# Editing a minibinder against a YD repeat-containing protein

The target is a YD repeat-containing protein from Dermacoccaceae.

Target sequence, possibly a single domain: MRQKMTAPVGGVMTDEVGAVTGDLEVWLEDKTVRTTYAGSTDTYTVTGSPLTEEASLEQVVGHLRRDPGADESGNARSVDVRDLGVQI

Starting binder: SDSDDVLIAYYSEINGKAKIRFAADEDSKDKPLLEVQNATPEQLERFLKTDLAKELIEKYSGVKIIKI

Predicted complex (target, then binder):
């Protein structure tokens, strides 16, 4: 099952190509979070995979669509799953 | 040629990581067709070889790179 989302302005960080922006599809392969640009056949691994704990696709997408704000230099931060489950 | 569209590629580096933003023209800088950021040189090379990037570039007669 794949879920559609729009990446936050800093993008979703991937191991293969860096932070990807725009409209994405996201899915799980076991504990590995995978993504692609909508309509593309090129697929990527979201950095921080494999997850250390079980998470639903809905939880992953909810985490990835958050805008994490800018760094101390004003550059938009990317999101990934390294910090999934650290939400307070 | 005056009738050919040229794809604009805005390029920058921050802390040794690349950002590239493809736009349809110079007036569309804030409406990117495709963008990656925070990419190592190896990641950028892989991005440029993706089907999506190749298909986008092929729609245009050429690419004009603007470093920002």

All structures and binding outcomes here are computed predictions, not measurements.

## N to K at position 38

Binder N38, on strand 3, only grazes target M13, G18 and S78. Per the model, lysine probably boosts affinity, and this mutant becomes the baseline. K38 rests against target M13 and S78 and hydrogen-bonds to S78 and the A76 backbone. Its longer reach likely explains the gain.

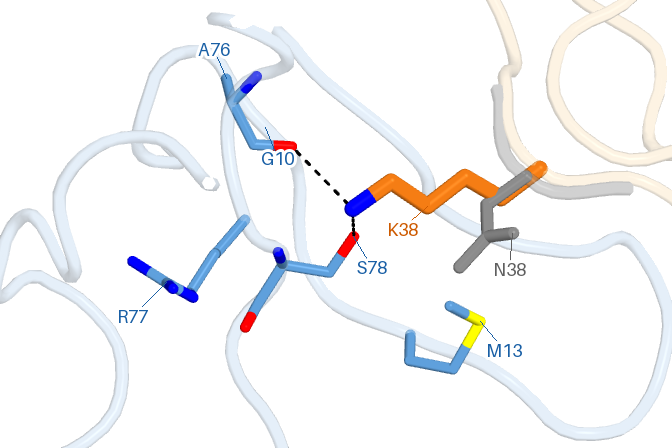
N to K at position 38 (old side chain gray, new orange), with target G10, M13 and A76–S78 in blue. The close-ups each come from a single predicted structure, whose polar contacts are dashed; the text follows the consensus of the predictions, so the two can differ.

## K to G at position 38, T to H at position 50

Binder K38 engages target M13, A76 and S78, while loop residue T50 touches target D42. Predicted binding deteriorates sharply versus the baseline. G38 loses lysine's hydrogen bonds and H50 finds no lasting contact, so either edit could be responsible.

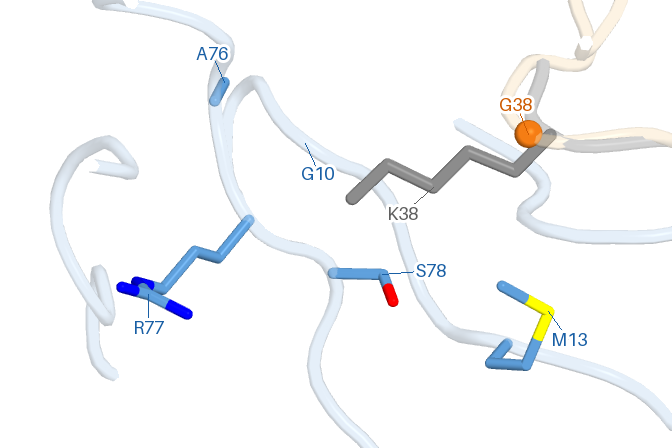
K to G at position 38, with target G10, M13 and A76–S78.

## L to Y at position 52

Binder L52, on helix 2, touches target Y37 and bonds through its backbone to target D42. It seems from the model that this mutant binds less strongly than the baseline. Y52 keeps both contacts and adds target S40, so the contacts do not explain the decline.

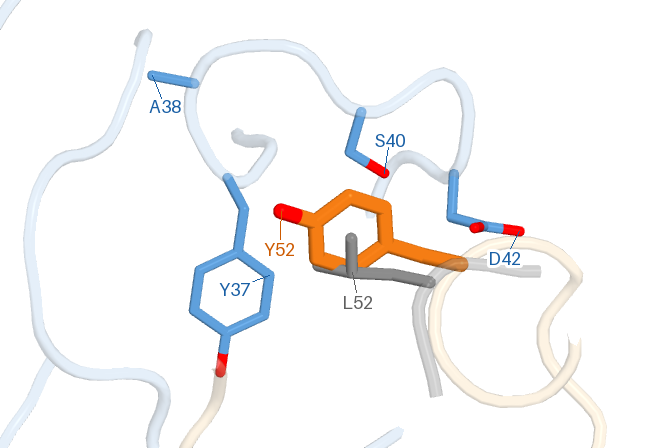
L to Y at position 52, with target Y37, A38, S40 and D42.

## E to D at position 35, F to V at position 47

Binder E35, on strand 3, hydrogen-bonds to target T21 and, through its backbone, Y37. Binder F47, on helix 1, touches target V17. The likely effect is weaker predicted binding. D35 adds backbone bonds to target T21 and V47 still reaches target V17, but binder L34 loses target Y37. The shorter side chains may fit less snugly.

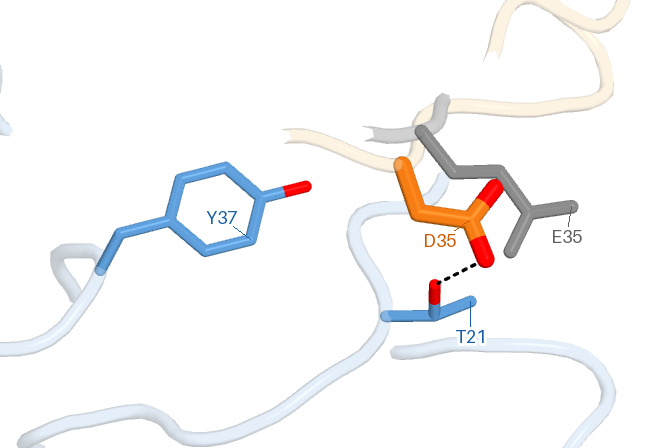
E to D at position 35, with target T21 and Y37.

## I to K at position 14, E to S at position 35

Binder I14, on strand 1, lies against target N75, and E35 bonds to target T21 and Y37. Per the model, these edits probably lower affinity greatly. The binder cannot be placed reliably, leaving the cause unresolved.

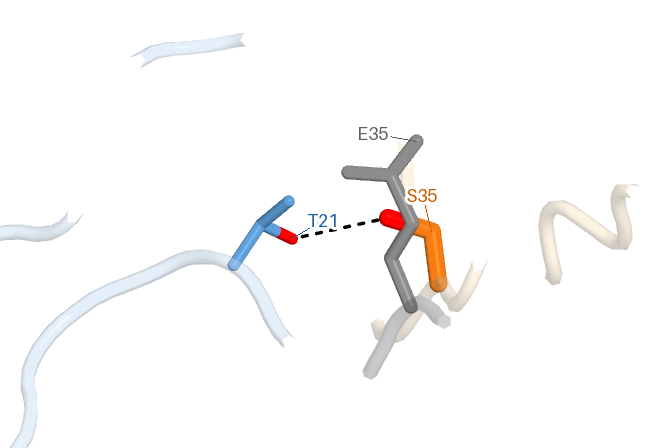
E to S at position 35, with target T21.

## L to W at position 34, Q to D at position 43

Binder L34, on strand 3, touches target Y37. Binder Q43, on helix 1, bonds to the backbone of target T14 and D15 and touches E16 and V17. Predicted binding falls far below the baseline, with no dependable pose. Tryptophan may be too bulky, or aspartate may be repelled by the acidic target loop.

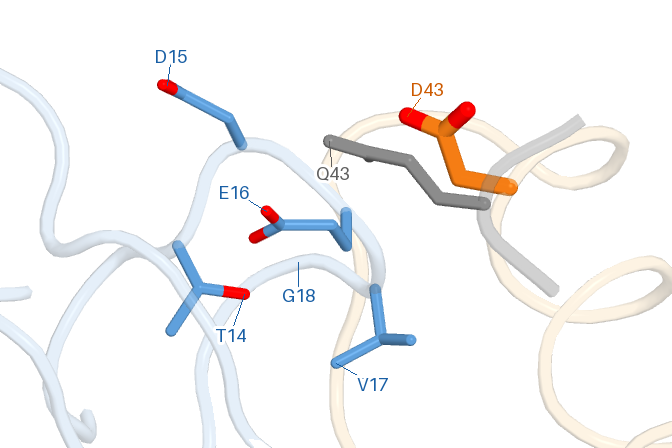
Q to D at position 43, overlaid on the baseline pose, with target T14–G18.

## E to D at position 35

Binder E35 bonds to target T21 and Y37. It seems from the model that this single mutant binds less strongly than the baseline. D35 keeps the charge and both bonds, and binder V36 gains target G18, so the contacts offer no explanation.

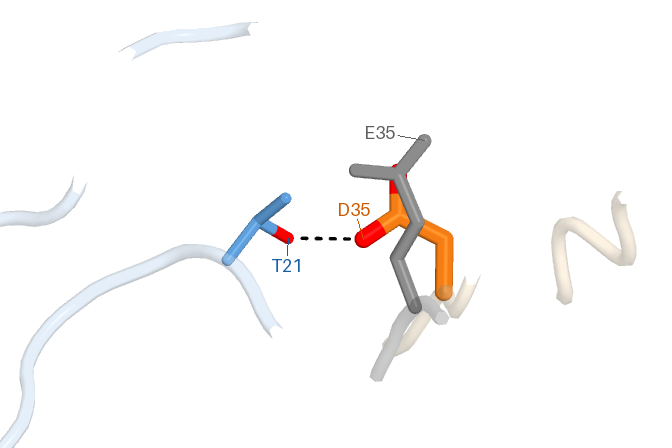
E to D at position 35, with target T21.

## T to S at position 50, L to H at position 52

Binder T50 touches target D42, and L52 contacts target Y37 and D42. The likely effect is stronger predicted binding, and both edits join the baseline. S50 only brushes target D42 and Y44, while H52 keeps leucine's contacts and adds target S40. A moderately sized polar residue may suit this polar patch, though neither edit is tested alone.

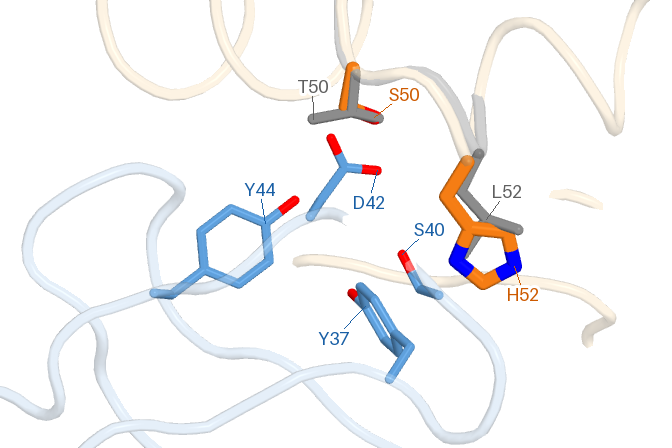
T to S at position 50 and L to H at position 52, with target Y37, S40, D42 and Y44.

## E to A at position 35

Binder E35 lies against target T21 and bonds to T21 and Y37. Per the model, alanine probably lowers affinity. A35 bonds to both through its backbone only, and binder Q37 trades its bond to target V9 for G10 and A76. Losing glutamate's side-chain contact plausibly contributes.

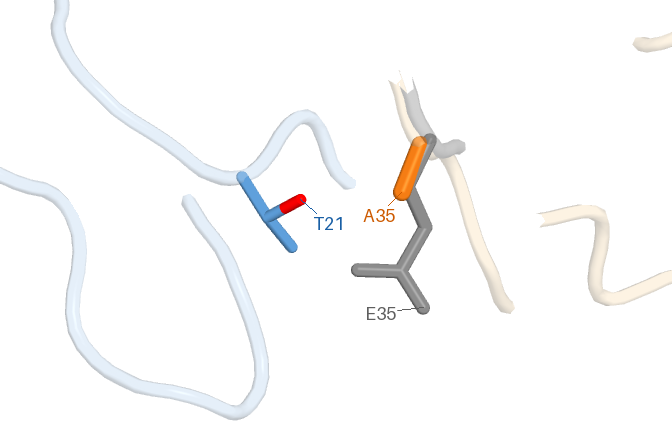
E to A at position 35, with target T21.

## Q to K at position 37, H to T at position 52

Binder Q37, on strand 3, bonds to the backbone of target V9 and A19 and touches G10. Binder H52 contacts target Y37, S40 and D42. Predicted binding improves over the baseline, and both edits are kept. K37 retains both bonds and touches target T21 instead of G10. T52 adds hydrogen bonds to target S40 and D42, suggesting that its hydroxyl suits this loop, although the credit cannot be divided.

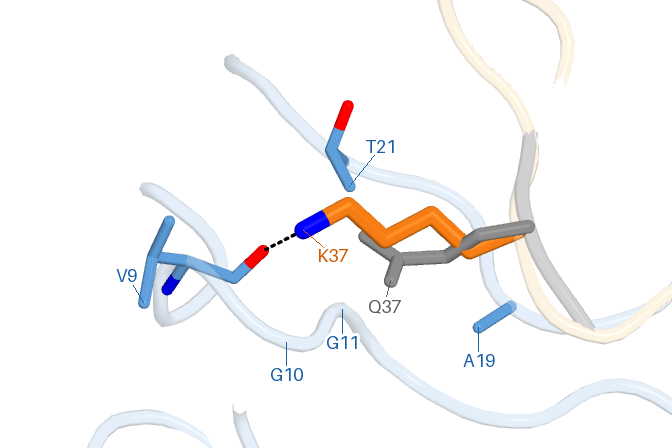
Q to K at position 37, with target V9–G11, A19 and T21.

## E to R at position 35, K to R at position 38

Binder E35 holds target T21 and Y37, and K38 holds target M13, A76 and S78. It seems from the model that this mutant binds far less strongly than the baseline. No reliable pose emerges. Either the charge reversal at 35 or the broader side chain at 38 could disturb the strand's fit.

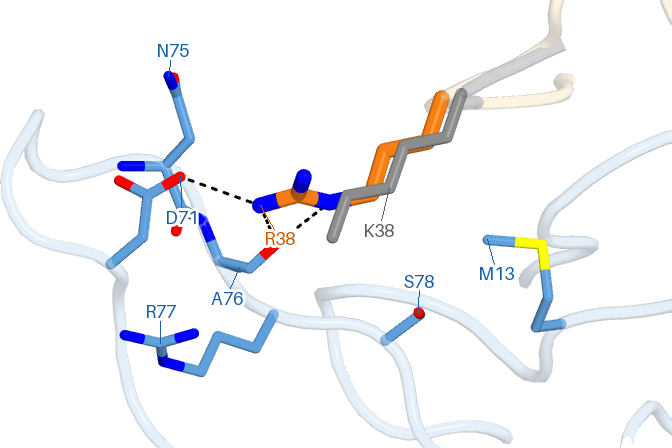
K to R at position 38, with target M13, D71 and N75–S78.

## L to F at position 34, R to I at position 46

Binder L34 touches target Y37. Binder R46, on helix 1, lies along target E16 and V17 and bonds to the E16 backbone. The likely effect is much weaker predicted binding. Both new residues keep their packing partners, but the hydrogen bond disappears and binder F47 loses target Y37. Removing a positive charge beside an acidic loop may hurt, as may extra bulk at 34.

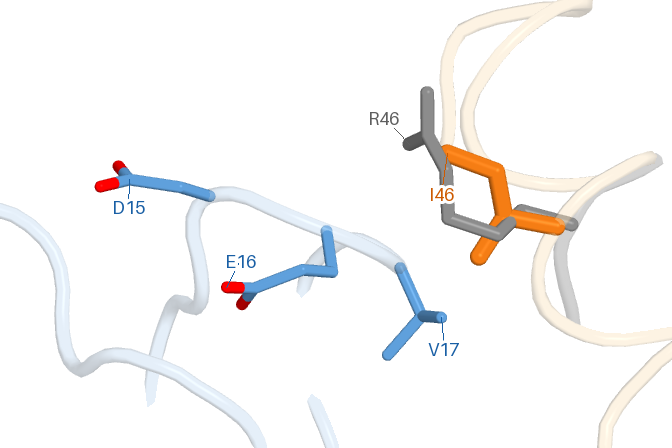
R to I at position 46, with target D15–V17.

## E to T at position 35, F to L at position 47

Binder E35 bonds to target T21 and Y37, while F47 spans target V17 and Y37. Per the model, these edits probably lower affinity sharply. T35 makes only backbone bonds, L47 misses target Y37, and binder R46 loses target V17. These losses may add up.

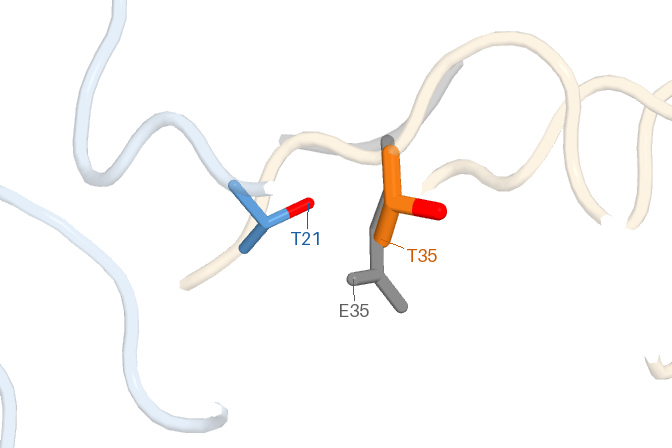
E to T at position 35, with target T21.

## L to K at position 34

Binder L34 rests against target Y37. Predicted binding deteriorates greatly versus the baseline, and the binder's placement becomes uncertain. Lysine probably cannot reproduce leucine's compact, nonpolar fit against the ring.

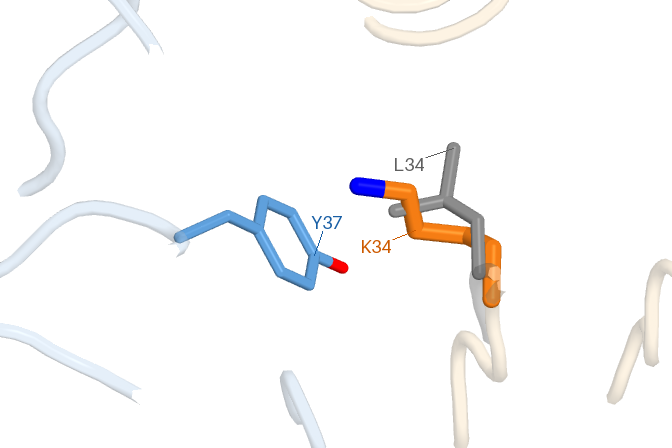
L to K at position 34, overlaid on the baseline pose, with target Y37.

## R to E at position 46, S to T at position 50

Binder R46 engages target E16 and V17, while S50 skims target D42 and Y44. It seems from the model that this mutant binds far less strongly than the baseline. T50 contacts its partners more fully, but E46 hardly reaches its own. Binder K38 also loses its bond to target S78, and T52 its packing against target S40. Repulsion between binder E46 and target D15 and E16 is a plausible cause.

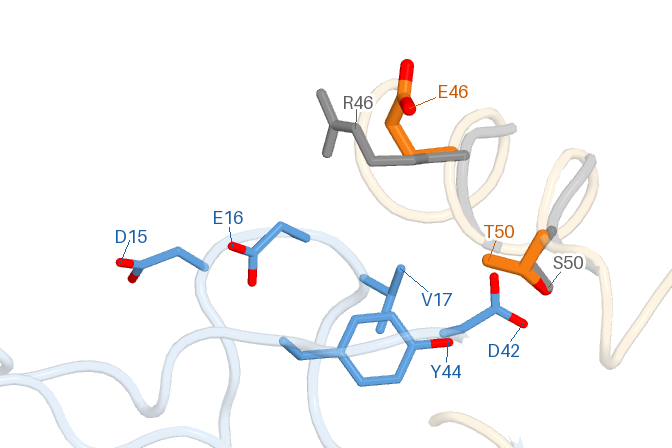
R to E at position 46 and S to T at position 50, with target D15–V17, D42 and Y44.

## E to Q at position 35, T to I at position 52

The side chain of binder E35 bonds to target T21, and that of T52 to target S40 and D42. The likely effect is much weaker predicted binding. Q35 keeps its bonds but loses the charge and the packing against target T21. I52 keeps its packing but lacks the hydroxyl's two bonds. Either loss could matter.

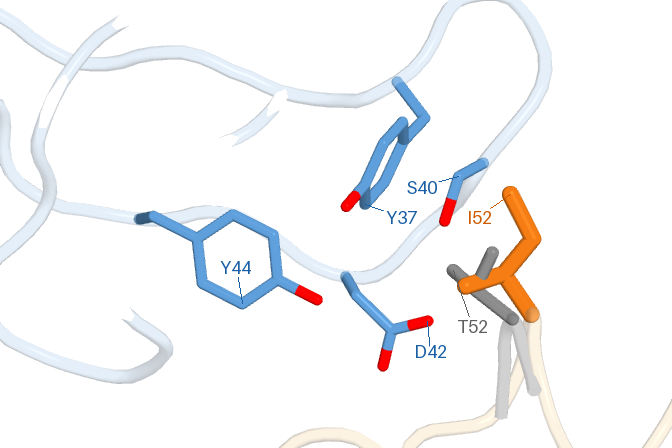
T to I at position 52, with target Y37, S40, D42 and Y44.

## L to F at position 34, K to N at position 38

Binder L34 touches target Y37, and K38 reaches target M13, A76 and S78. Per the model, this pair probably lowers affinity greatly, and no trustworthy pose results. Undoing the earlier lysine gain likely contributes, and phenylalanine may fit poorly.

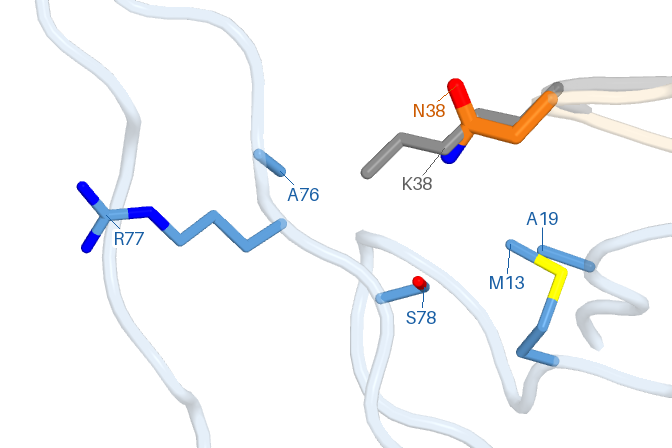
K to N at position 38, with target M13, A19 and A76–S78.

## F to L at position 47

Binder F47 bridges target V17 and Y37. Predicted binding deteriorates versus the baseline. L47 reaches only target V17, and binder K38, R46 and T52 each lose a contact. The larger aromatic ring probably helps seat the surrounding interface.

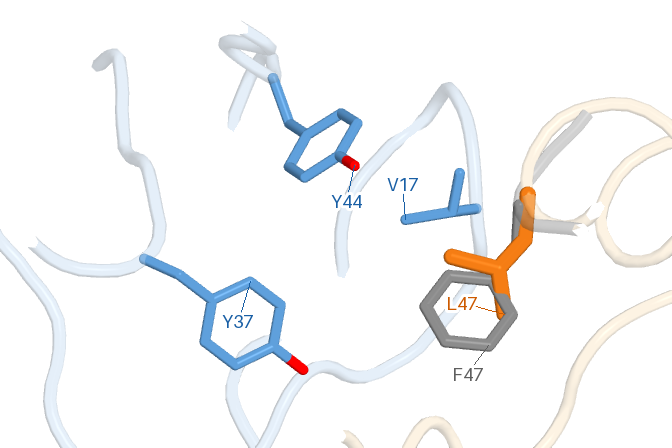
F to L at position 47, with target V17, Y37 and Y44.

## L to H at position 34

Binder L34 sits against target Y37. It seems from the model that this mutant binds far less strongly than the baseline. With no reliable pose, new contacts are unknown, but a polar ring is probably a poor substitute for branched, nonpolar leucine.

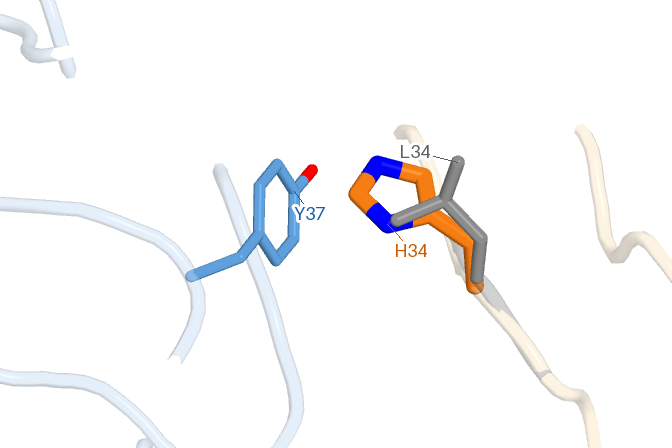
L to H at position 34, overlaid on the baseline pose, with target Y37.

## Final design and what the target wants

The best design carries N to K at position 38, T to S at position 50, Q to K at position 37 and L to T, by way of H, at position 52. It has a confidently modelled interface and is predicted to bind far better than the start.

Final binder: SDSDDVLIAYYSEINGKAKIRFAADEDSKDKPLLEVKKATPEQLERFLKSDTAKELIEKYSGVKIIKI

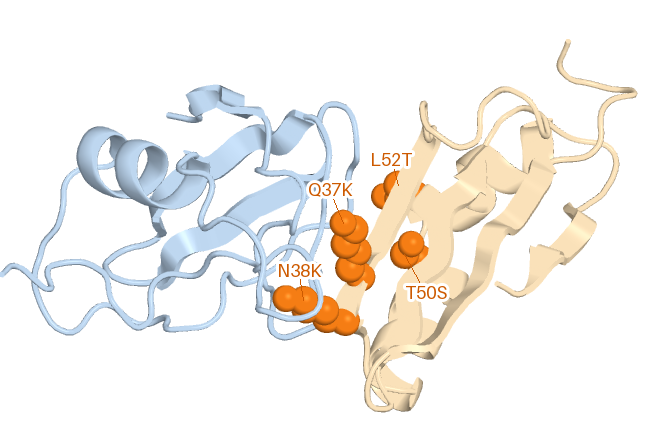
The final complex, with the target pale blue, the binder pale orange and changed side chains as orange spheres.

On binder strand 3, the predictions favor leucine at 34 against target Y37, glutamate at 35 against target T21, and lysine at 38 reaching target M13, A76 and S78. Binder K37, gained together with T52, pairs its backbone with target A19.

On helix 1, they favor long hydrogen-bond donors, Q43 and R46, facing the backbone of target T14–E16, and aromatic F47 spanning target V17 and Y37. On helix 2, they favor a small polar residue at 52, where threonine bonds to target S40 and D42. Support for binder positions 37, 43 and 46, and for threonine at 52, comes only from paired edits.

The predictions disfavor polar residues at binder position 34, shortening E35 and shrinking F47. Paired edits also caution against large aromatics at 34, other replacements at 35, and acidic residues at 43 or 46. Extra contacts alone are a poor guide, since tyrosine at 52 adds one yet weakens predicted binding.